Swapping side chains on a minibinder for LpqN

A tryptophan on a loop of lipoprotein LpqN, from Microbacterium, marked one end of the site studied here. The binder was a 65-residue minibinder. All structures and binding outcomes below were generated by a computer model, and none was measured.

Target sequence: MNIPNSCDALATVDAVSAAMGKTWVAASQEPTLESIIPGPQARSAATEATAKLQCLWWPELATEAYVALGVYRISDSAATSLLSSLRSTPEYNSVDPGIPGAVAFSYEDRGGEFLTSTVYVFVGDSWFAGGSLGPAARIVPLVLDAAKRSIG

Starting binder: MLSLEEYERLHEREKQPLLDQLAEAEGAGDEERAKRVREKLGHARARFAMIRIIHRAHEQARRSQ

Here is the predicted structure of the unmutated complex.
Amino acid sequence: MNIPNSCDALATVDAVSAAMGKTWVAASQEPTLESIIPGPQARSAATEATAKLQCLWWPELATEAYVALGVYRISDSAATSLLSSLRSTPEYNSVDPGIPGAVAFSYEDRGGEFLTSTVYVFVGDSWFAGGSLGPAARIVPLVLDAAKRSIG
Amino acid sequence: MLSLEEYERLHEREKQPLLDQLAEAEGAGDEERAKRVREKLGHARARFAMIRIIHRAHEQARRSQ
């Protein structure tokens, strides 16, 4: 299982633009880990990953919007522990990944004037995570497509 | 788009009730509720951290003109 070596291999700007609407571009800046993985327990697993890539996109015109994706290679024990925690947290909804052997979750937080979303896809030894401003439904296909590319 | 100072004020307003809720849950030993509040705090921090990065990038582009 190979971690992509570039953000374009994880998601193209065309794919991000299609999912989010309007014209998006790859950012030269790194996302914060919180923007991909807001929960502290999940972030601990990400900090222990043996390989990772983290990517950020935002609209071409300066607005209050972003999509951040990360992919993390984690141990079997870390994955098992994290999956157990997610399954026991009611706010994380199961998502049909459409990928044999994969497990996926989404989480939306409606705070203040903003909705943020988180999507996780676990497949093999890899964990794909996405965060954005907006509903999870918009980034679910991006994170699933990233996972599909890594296995095929 | 709001100024960074206005976003900082909004962020503090969003955080304070969540910090209060976390303190209440921890004081009651309600670990399941505390876990859920920590997730919400994570989302609030994610929003502000990214807005701050967006504002810095916008300022850099303006100064390059």
């Amino acid at each position: 299982m190979n971690i992509p070596n570039s953000c374009d291999a994880l998601a193209t700007v065309d794919a991000v633009s299609a999912a989010m609407g309007k014209t998006w571009v790859a950012a030269s800046q790194e996302p914060t880990l919180e923007s991909i993985i807001p929960g502290p327990q999940a972030r601990s697993a990400a900090t222990e990953a043996t390989a990772k890539l983290q990517c950020l996109w935002w609209p071409e015109l300066a607005t209050e919007a972003y999509v951040a994706l990360g992919v993390y290679r984690i141990s079997d024990s870390a994955a098992t522990s994290l999956l157990s925690s997610l399954r026991s947290t009611p706010e994380y909804n199961s998502v049909d990944p459409g990928i044999p052997g994969a497990v996926a979750f989404s989480y939306e937080d409606r705070g203040g004037e903003f909705l943020t979303s988180t999507v996780y896809v676990f497949v093999g030894d890899s964990w794909f995570a996405g965060g954005s401003l907006g509903p999870a439904a918009r980034i679910v296909p991006l994170v699933l497509d990233a996972a599909k590319r890594s296995i095929g | 788009m709001l100024s960074l100072e206005e976003y900082e004020r909004l962020h503090e307003r969003e955080k304070q009730p969540l910090l209060d809720q976390l303190a209440e849950a921890e004081g009651a030993g309600d670990e399941e509720r505390a876990k859920r509040v920590r997730e919400k705090l994570g989302h609030a921090r994610a929003r502000f951290a990214m807005i701050r990065i967006i504002h810095r990038a916008h300022e850099q582009a303006r100064r390059s003109q």

The binder lay on the target mainly through its second helix, which ran from a polar region around target E91 and Y92, past target D109, to target L56, Y66 and the tryptophan, W58. Each mutant was made from the best design so far, called the parent, and judged against it.

For E39D, computed binding to the target was about unaltered. On the second helix, E39 had hydrogen-bonded to target Y92 and rested against target Y107. The shorter aspartate lost Y107 but kept the hydrogen bond, which may have been enough. The starting design remained the parent.

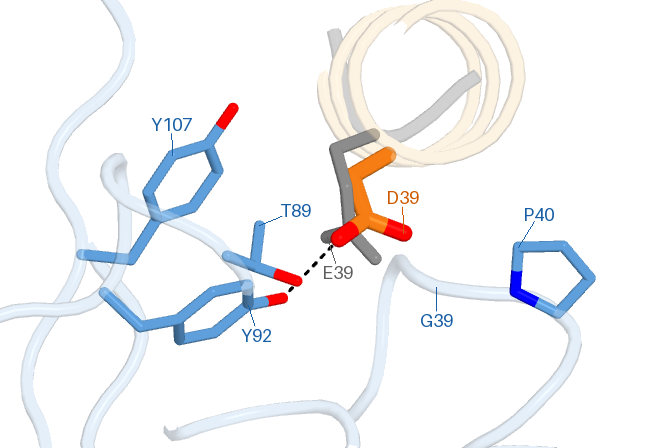
E39D near target Y92 and Y107, with the old side chain gray, the new one orange and target residues blue. The close-ups each come from a single predicted structure, whose polar contacts are dashed; a bond that most other predictions lack is treated as absent in the text.

The predicted effect of H43A+M50L on binding was a reduction. In mid-helix, H43 had hydrogen-bonded to target T116 and touched target P38, Y107 and D109, while M50 lay against target S35, L56 and Y66. The mutant could not be placed reliably. Losing the polar ring or substituting a shorter, branched chain for methionine could each have been responsible.

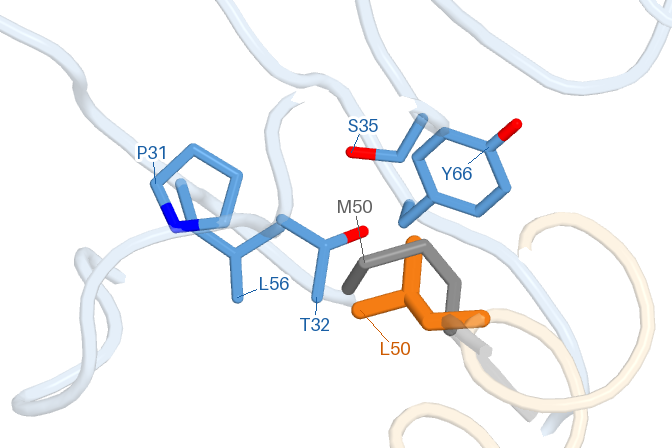
M50L among target S35, L56 and Y66.

The binder with R36T+Q60M was a weaker predicted hit than the parent. R36, early in the second helix, had formed a salt bridge with target E91, whereas Q60, near its end, had no lasting partner. Threonine cannot make that bridge, a plausible cost, but the mutant's placement was uncertain and neither swap was tested alone.

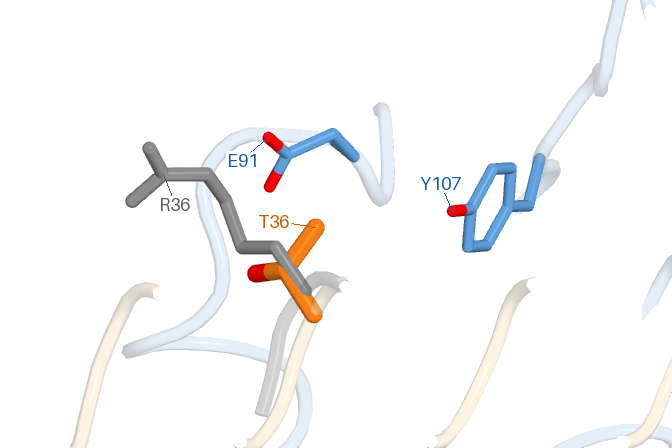
R36T overlaid on the parent's pose, near target E91 and Y107.

With E32R, predicted binding went down. E32 sat near the start of the second helix without a stable contact to the target, and the mutant gave no trustworthy pose. The contacts did not explain the cost of this charge reversal.

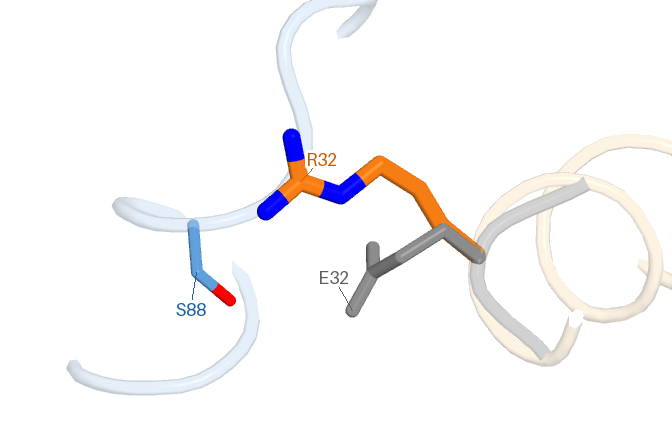
E32R overlaid on the parent's pose, near target S88.

The modelled outcome of R47Y was a loss of binding. At the center of the interface, R47 had made a salt bridge with target D109, hydrogen-bonded to target T116 and leaned on target F114. No clear pose emerged for the mutant. A rigid, neutral ring probably could not replace a flexible chain with a positive tip.

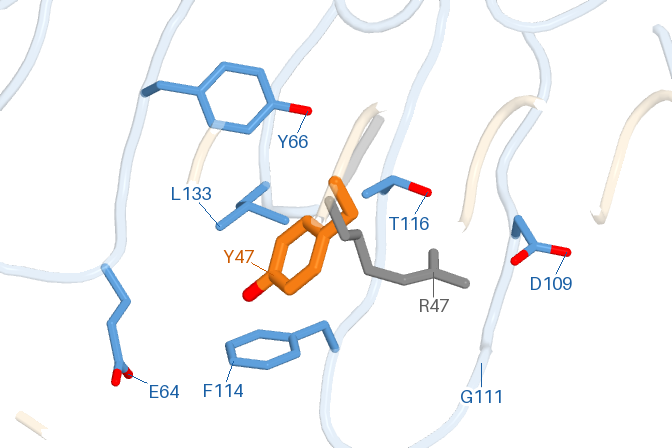
R47Y on the parent's pose, with target D109, F114 and T116.

In silico, G42N was expected to lower affinity. G42, on the second helix, had only grazed target P38. Glycine lets a helix approach a surface closely, so asparagine may have crowded this spot, although the mutant's position was too uncertain to show it.

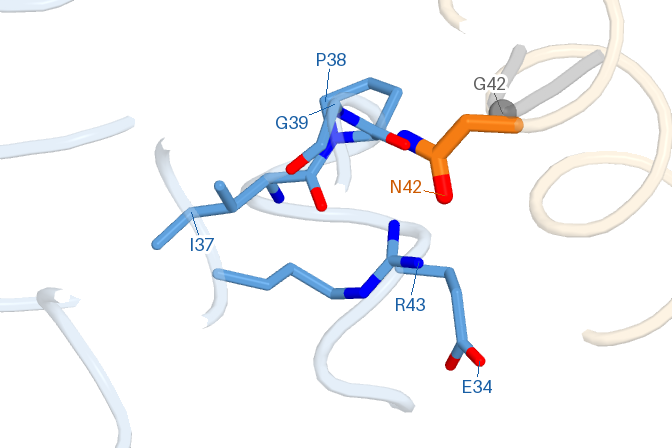
G42N on the parent's pose, beside target I37, P38 and G39.

Computed binding was weaker for K35T+R47G. K35, early in the second helix, had hydrogen-bonded to target S85 and T89, and R47 had paired with target D109. Threonine has less reach than lysine, and glycine both removes the side chain and tends to loosen a helix. Either could have hurt, and no dependable complex was obtained.

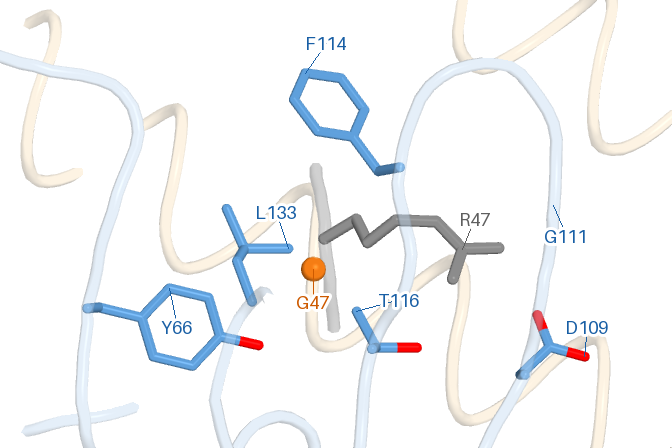
R47G on the parent's pose, near target D109, F114 and T116.

Judged against the parent, E39T reduced predicted binding. The glutamate had reached target Y92 and Y107, but the mutant found no settled placement. Since aspartate had been tolerated, threonine's branching next to the backbone may have suited the helix poorly or left its hydroxyl short of Y92.

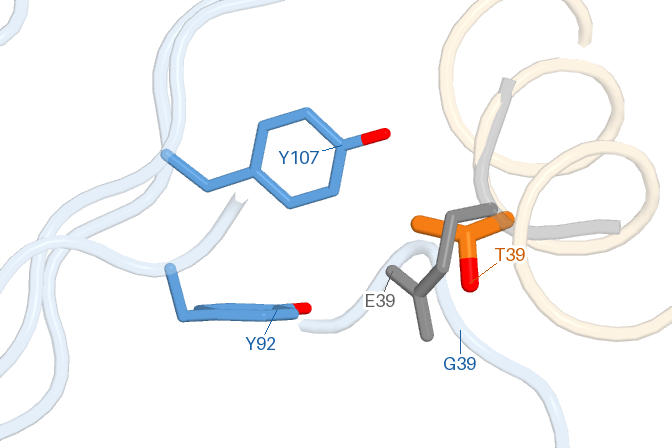
E39T on the parent's pose, near target Y92 and Y107.

The binder with H58Y+A61K was a stronger predicted hit. Near the end of the second helix, H58 had rested on target A62. Tyrosine kept that contact and added hydrogen bonds to the backbone of target P59 and L61. K61 brushed target E60, where alanine had made no steady contact, while binder A49 lost target T32. The longer reach of tyrosine to the loop backbone was a plausible reason, but the swaps were not separated. Both were carried into the new parent.

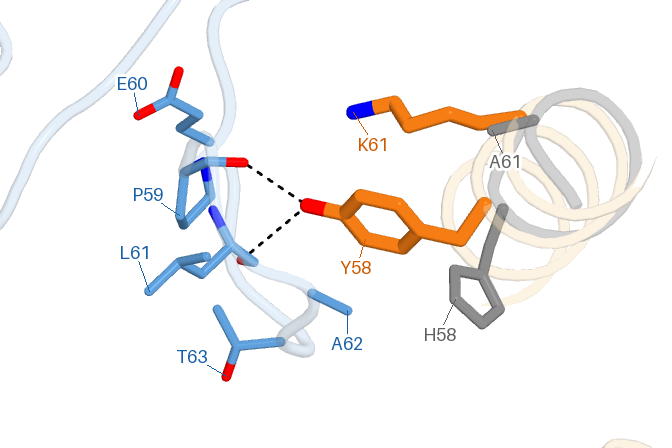
H58Y+A61K beside target P59, E60, L61 and A62.

With E14V+K40R, predicted binding stayed about level. Valine removed a first-helix negative charge lying close to target D109, and R40 on the second helix made a salt bridge with that aspartate, which lysine had hardly reached. However, binder K35 lost its hydrogen bond to target S85, and binder E39 and H43 lost packing against target Y107 and T116, respectively. Gains and losses may have cancelled, and the parent was kept.

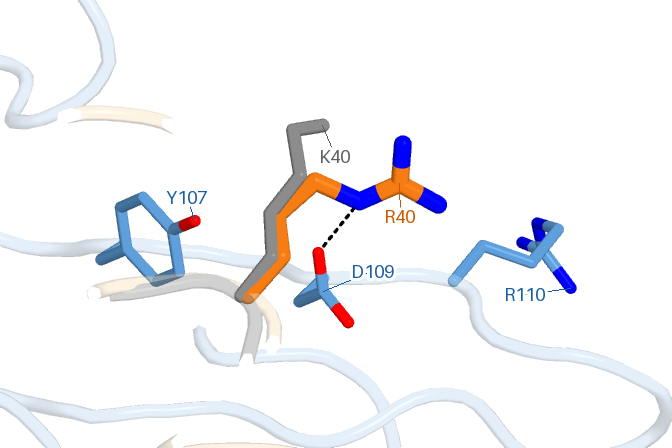
K40R near target Y107, D109 and R110.

The computed outcome of I53E was a loss of binding. I53, late in the second helix, had lain against target W58. The mutant's pose was unresolved, but a carboxylate is costly to remove from water and was probably a poor partner for the face of the tryptophan.

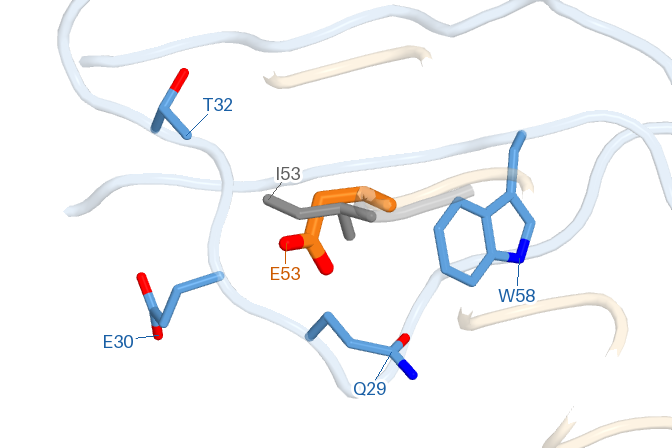
I53E on the parent's pose, near target Q29 and W58.

In silico, M1K+A46N was expected to lower affinity sharply. M1, on the binder's opening loop, had touched target E64, and A46, in the middle of the second helix, had sat against target E34. No reliable arrangement was found. Asparagine may have been too large for this close approach, though the lysine could also have contributed.

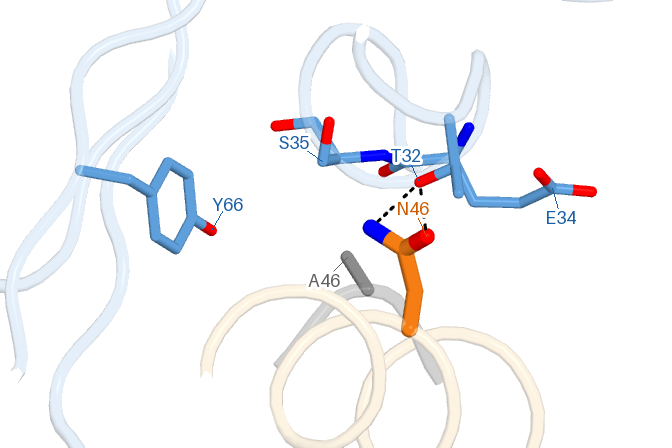
A46N among target T32, E34, S35 and Y66.

Computed binding was far weaker for M50F. Methionine had fitted among target T32, S35, L56 and Y66, and the mutant could not be positioned with confidence. Together with the earlier leucine-containing mutant, this suggested that hydrophobicity was not enough and that the hollow suited a slim, flexible chain.

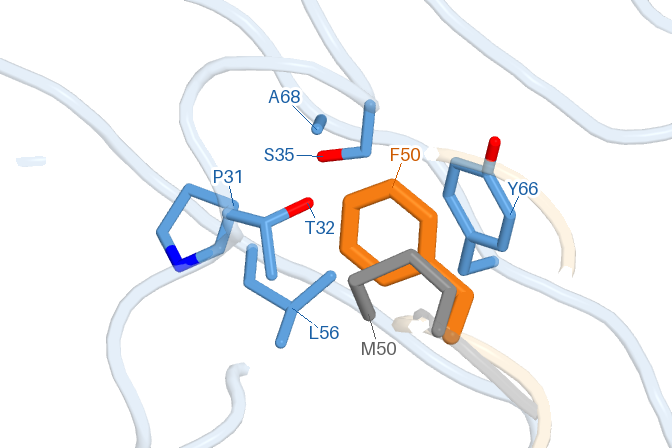
M50F on the parent's pose, among target S35, L56 and Y66.

The predicted effect of L10E+I54V was a large reduction in binding. I54, on the second helix, had nestled against target W58, A65 and Y66, while L10, on the first, had no regular target contact. Valine may have underfilled that patch, or glutamate may have disturbed the binder's own fold. With paired swaps and an uncertain pose, the cause stayed open.

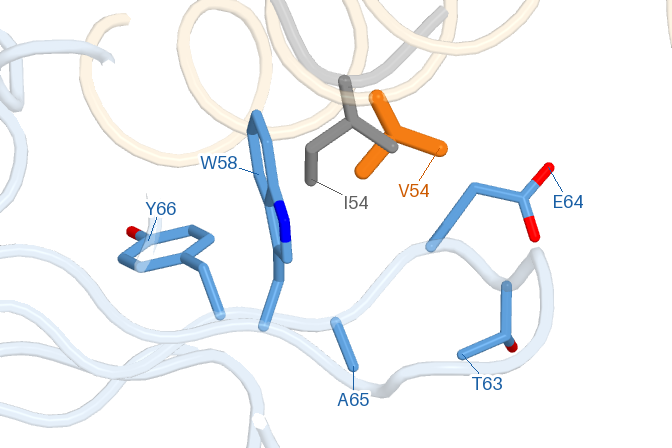
I54V on the parent's pose, near target W58, A65 and Y66.

The binder with R47H was a far weaker predicted hit. In this parent, arginine had engaged target D109, F114, T116 and L133. Histidine is shorter and mostly neutral, and the mutant had no well-defined placement. As with tyrosine and glycine here, the missing salt bridge was a likely cost.

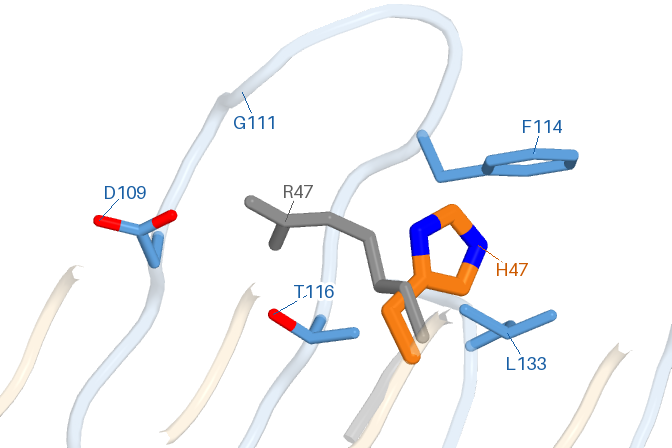
R47H on the parent's pose, with target D109, F114, T116 and L133.

With R38A+E39R, predicted binding hardly moved. On the second helix, A38 touched target P40 as arginine had. R39 gave up the hydrogen bond to target Y92 but still lay against it and formed a salt bridge with target E91. Binder A46 gained target S35, while binder K35 lost hydrogen bonds to target S85 and T89. Position 39 apparently accepted either charge, given a partner. Neither swap was kept.

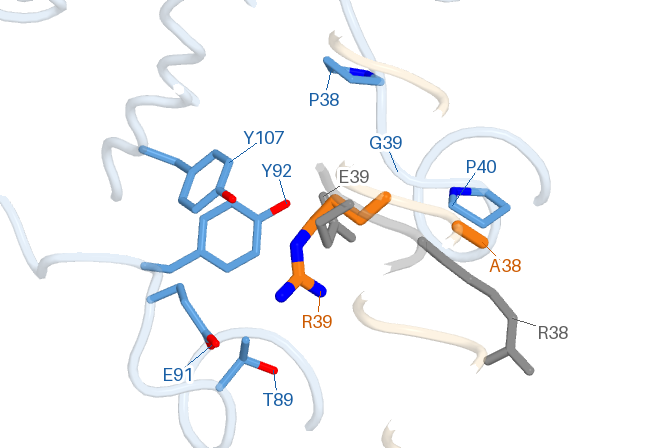
R38A+E39R near target P40, E91 and Y92.

The modelled outcome of E32R+A46G was a large gain in binding. E32 had skimmed target S88, and R32 made no lasting contact. Where A46 had pressed on target E34, glycine lightly met target T32, E34, S35 and Y66. Binder A49 regained target T32, and binder M50 reached target P31. Removing the methyl group may have let the helix settle closer. E32R alone had hurt an earlier parent, which fitted that reading, but A46G was never isolated. The double mutant became the parent.

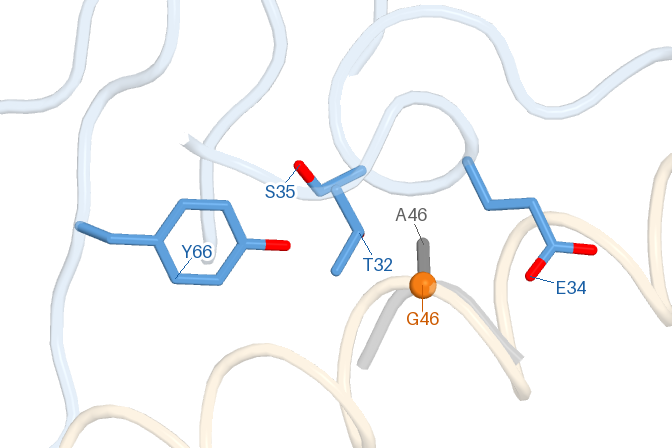
A46G among target T32, E34, S35 and Y66.

In silico, R38E was expected to raise affinity. Arginine had rested on target P40, and glutamate only grazed it, so the local contacts did not explain the gain. Elsewhere, binder H43 moved its hydrogen bond from target T116 to target Y92, binder R36 gained target P90, binder M1 traded target E64 for A62, and binder A49 lost target T32. The binder may have shifted into a better fit. The swap was kept.

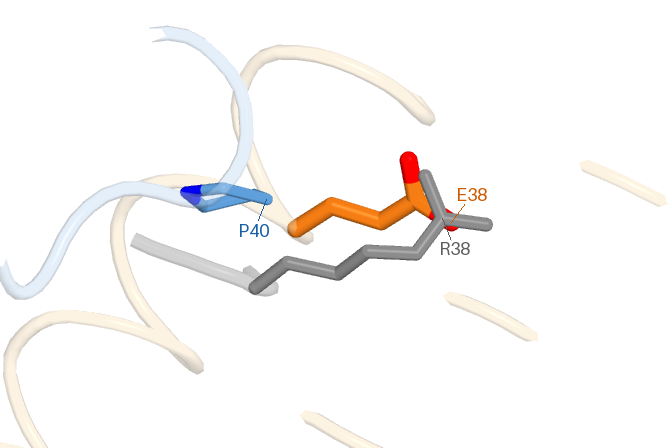
R38E beside target P40.

That mutant was the best design overall. It carried E32R+R38E+A46G+H58Y+A61K, had a confidently modelled interface, and was predicted to bind far better than the start.

Final binder: MLSLEEYERLHEREKQPLLDQLAEAEGAGDERRAKRVEEKLGHARGRFAMIRIIHRAYEQKRRSQ

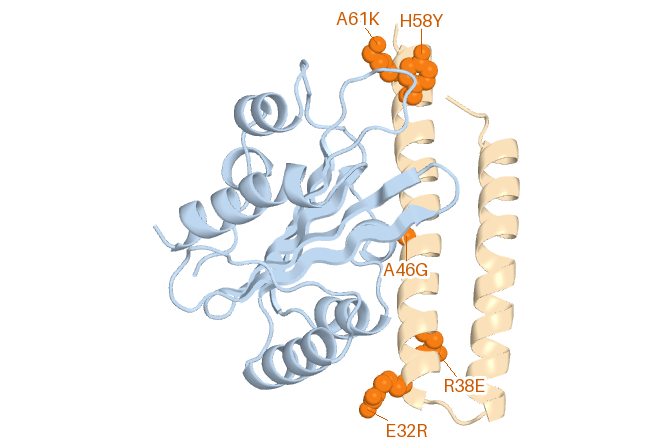
The final complex, with the target pale blue, the binder pale orange and side chains that differ from the start as orange spheres.

The predictions favored a helix with polar contacts along its first half and closely fitted hydrophobic ones further on. At the center they favored binder R47 against target D109, F114 and T116, followed by flexible M50 against target L56 and Y66, and isoleucines at 53 and 54 around target P31 and W58. Binder R36, paired with target E91, and H43, against target Y92 and Y107, also seemed worth keeping, although these two and I54 were changed only in double mutants.

On similarly paired evidence, the predictions favored glycine at binder position 46, and tyrosine at 58 with lysine at 61 against the target's tryptophan loop. Single swaps supported glycine at 42 and glutamate at 38, while position 39 tolerated charged side chains that reached target Y92. The changes to avoid were added bulk at 42 or 46, threonine at 39, loss of arginine at 47, a ring or possibly a branch at 50, and a negative charge at 53.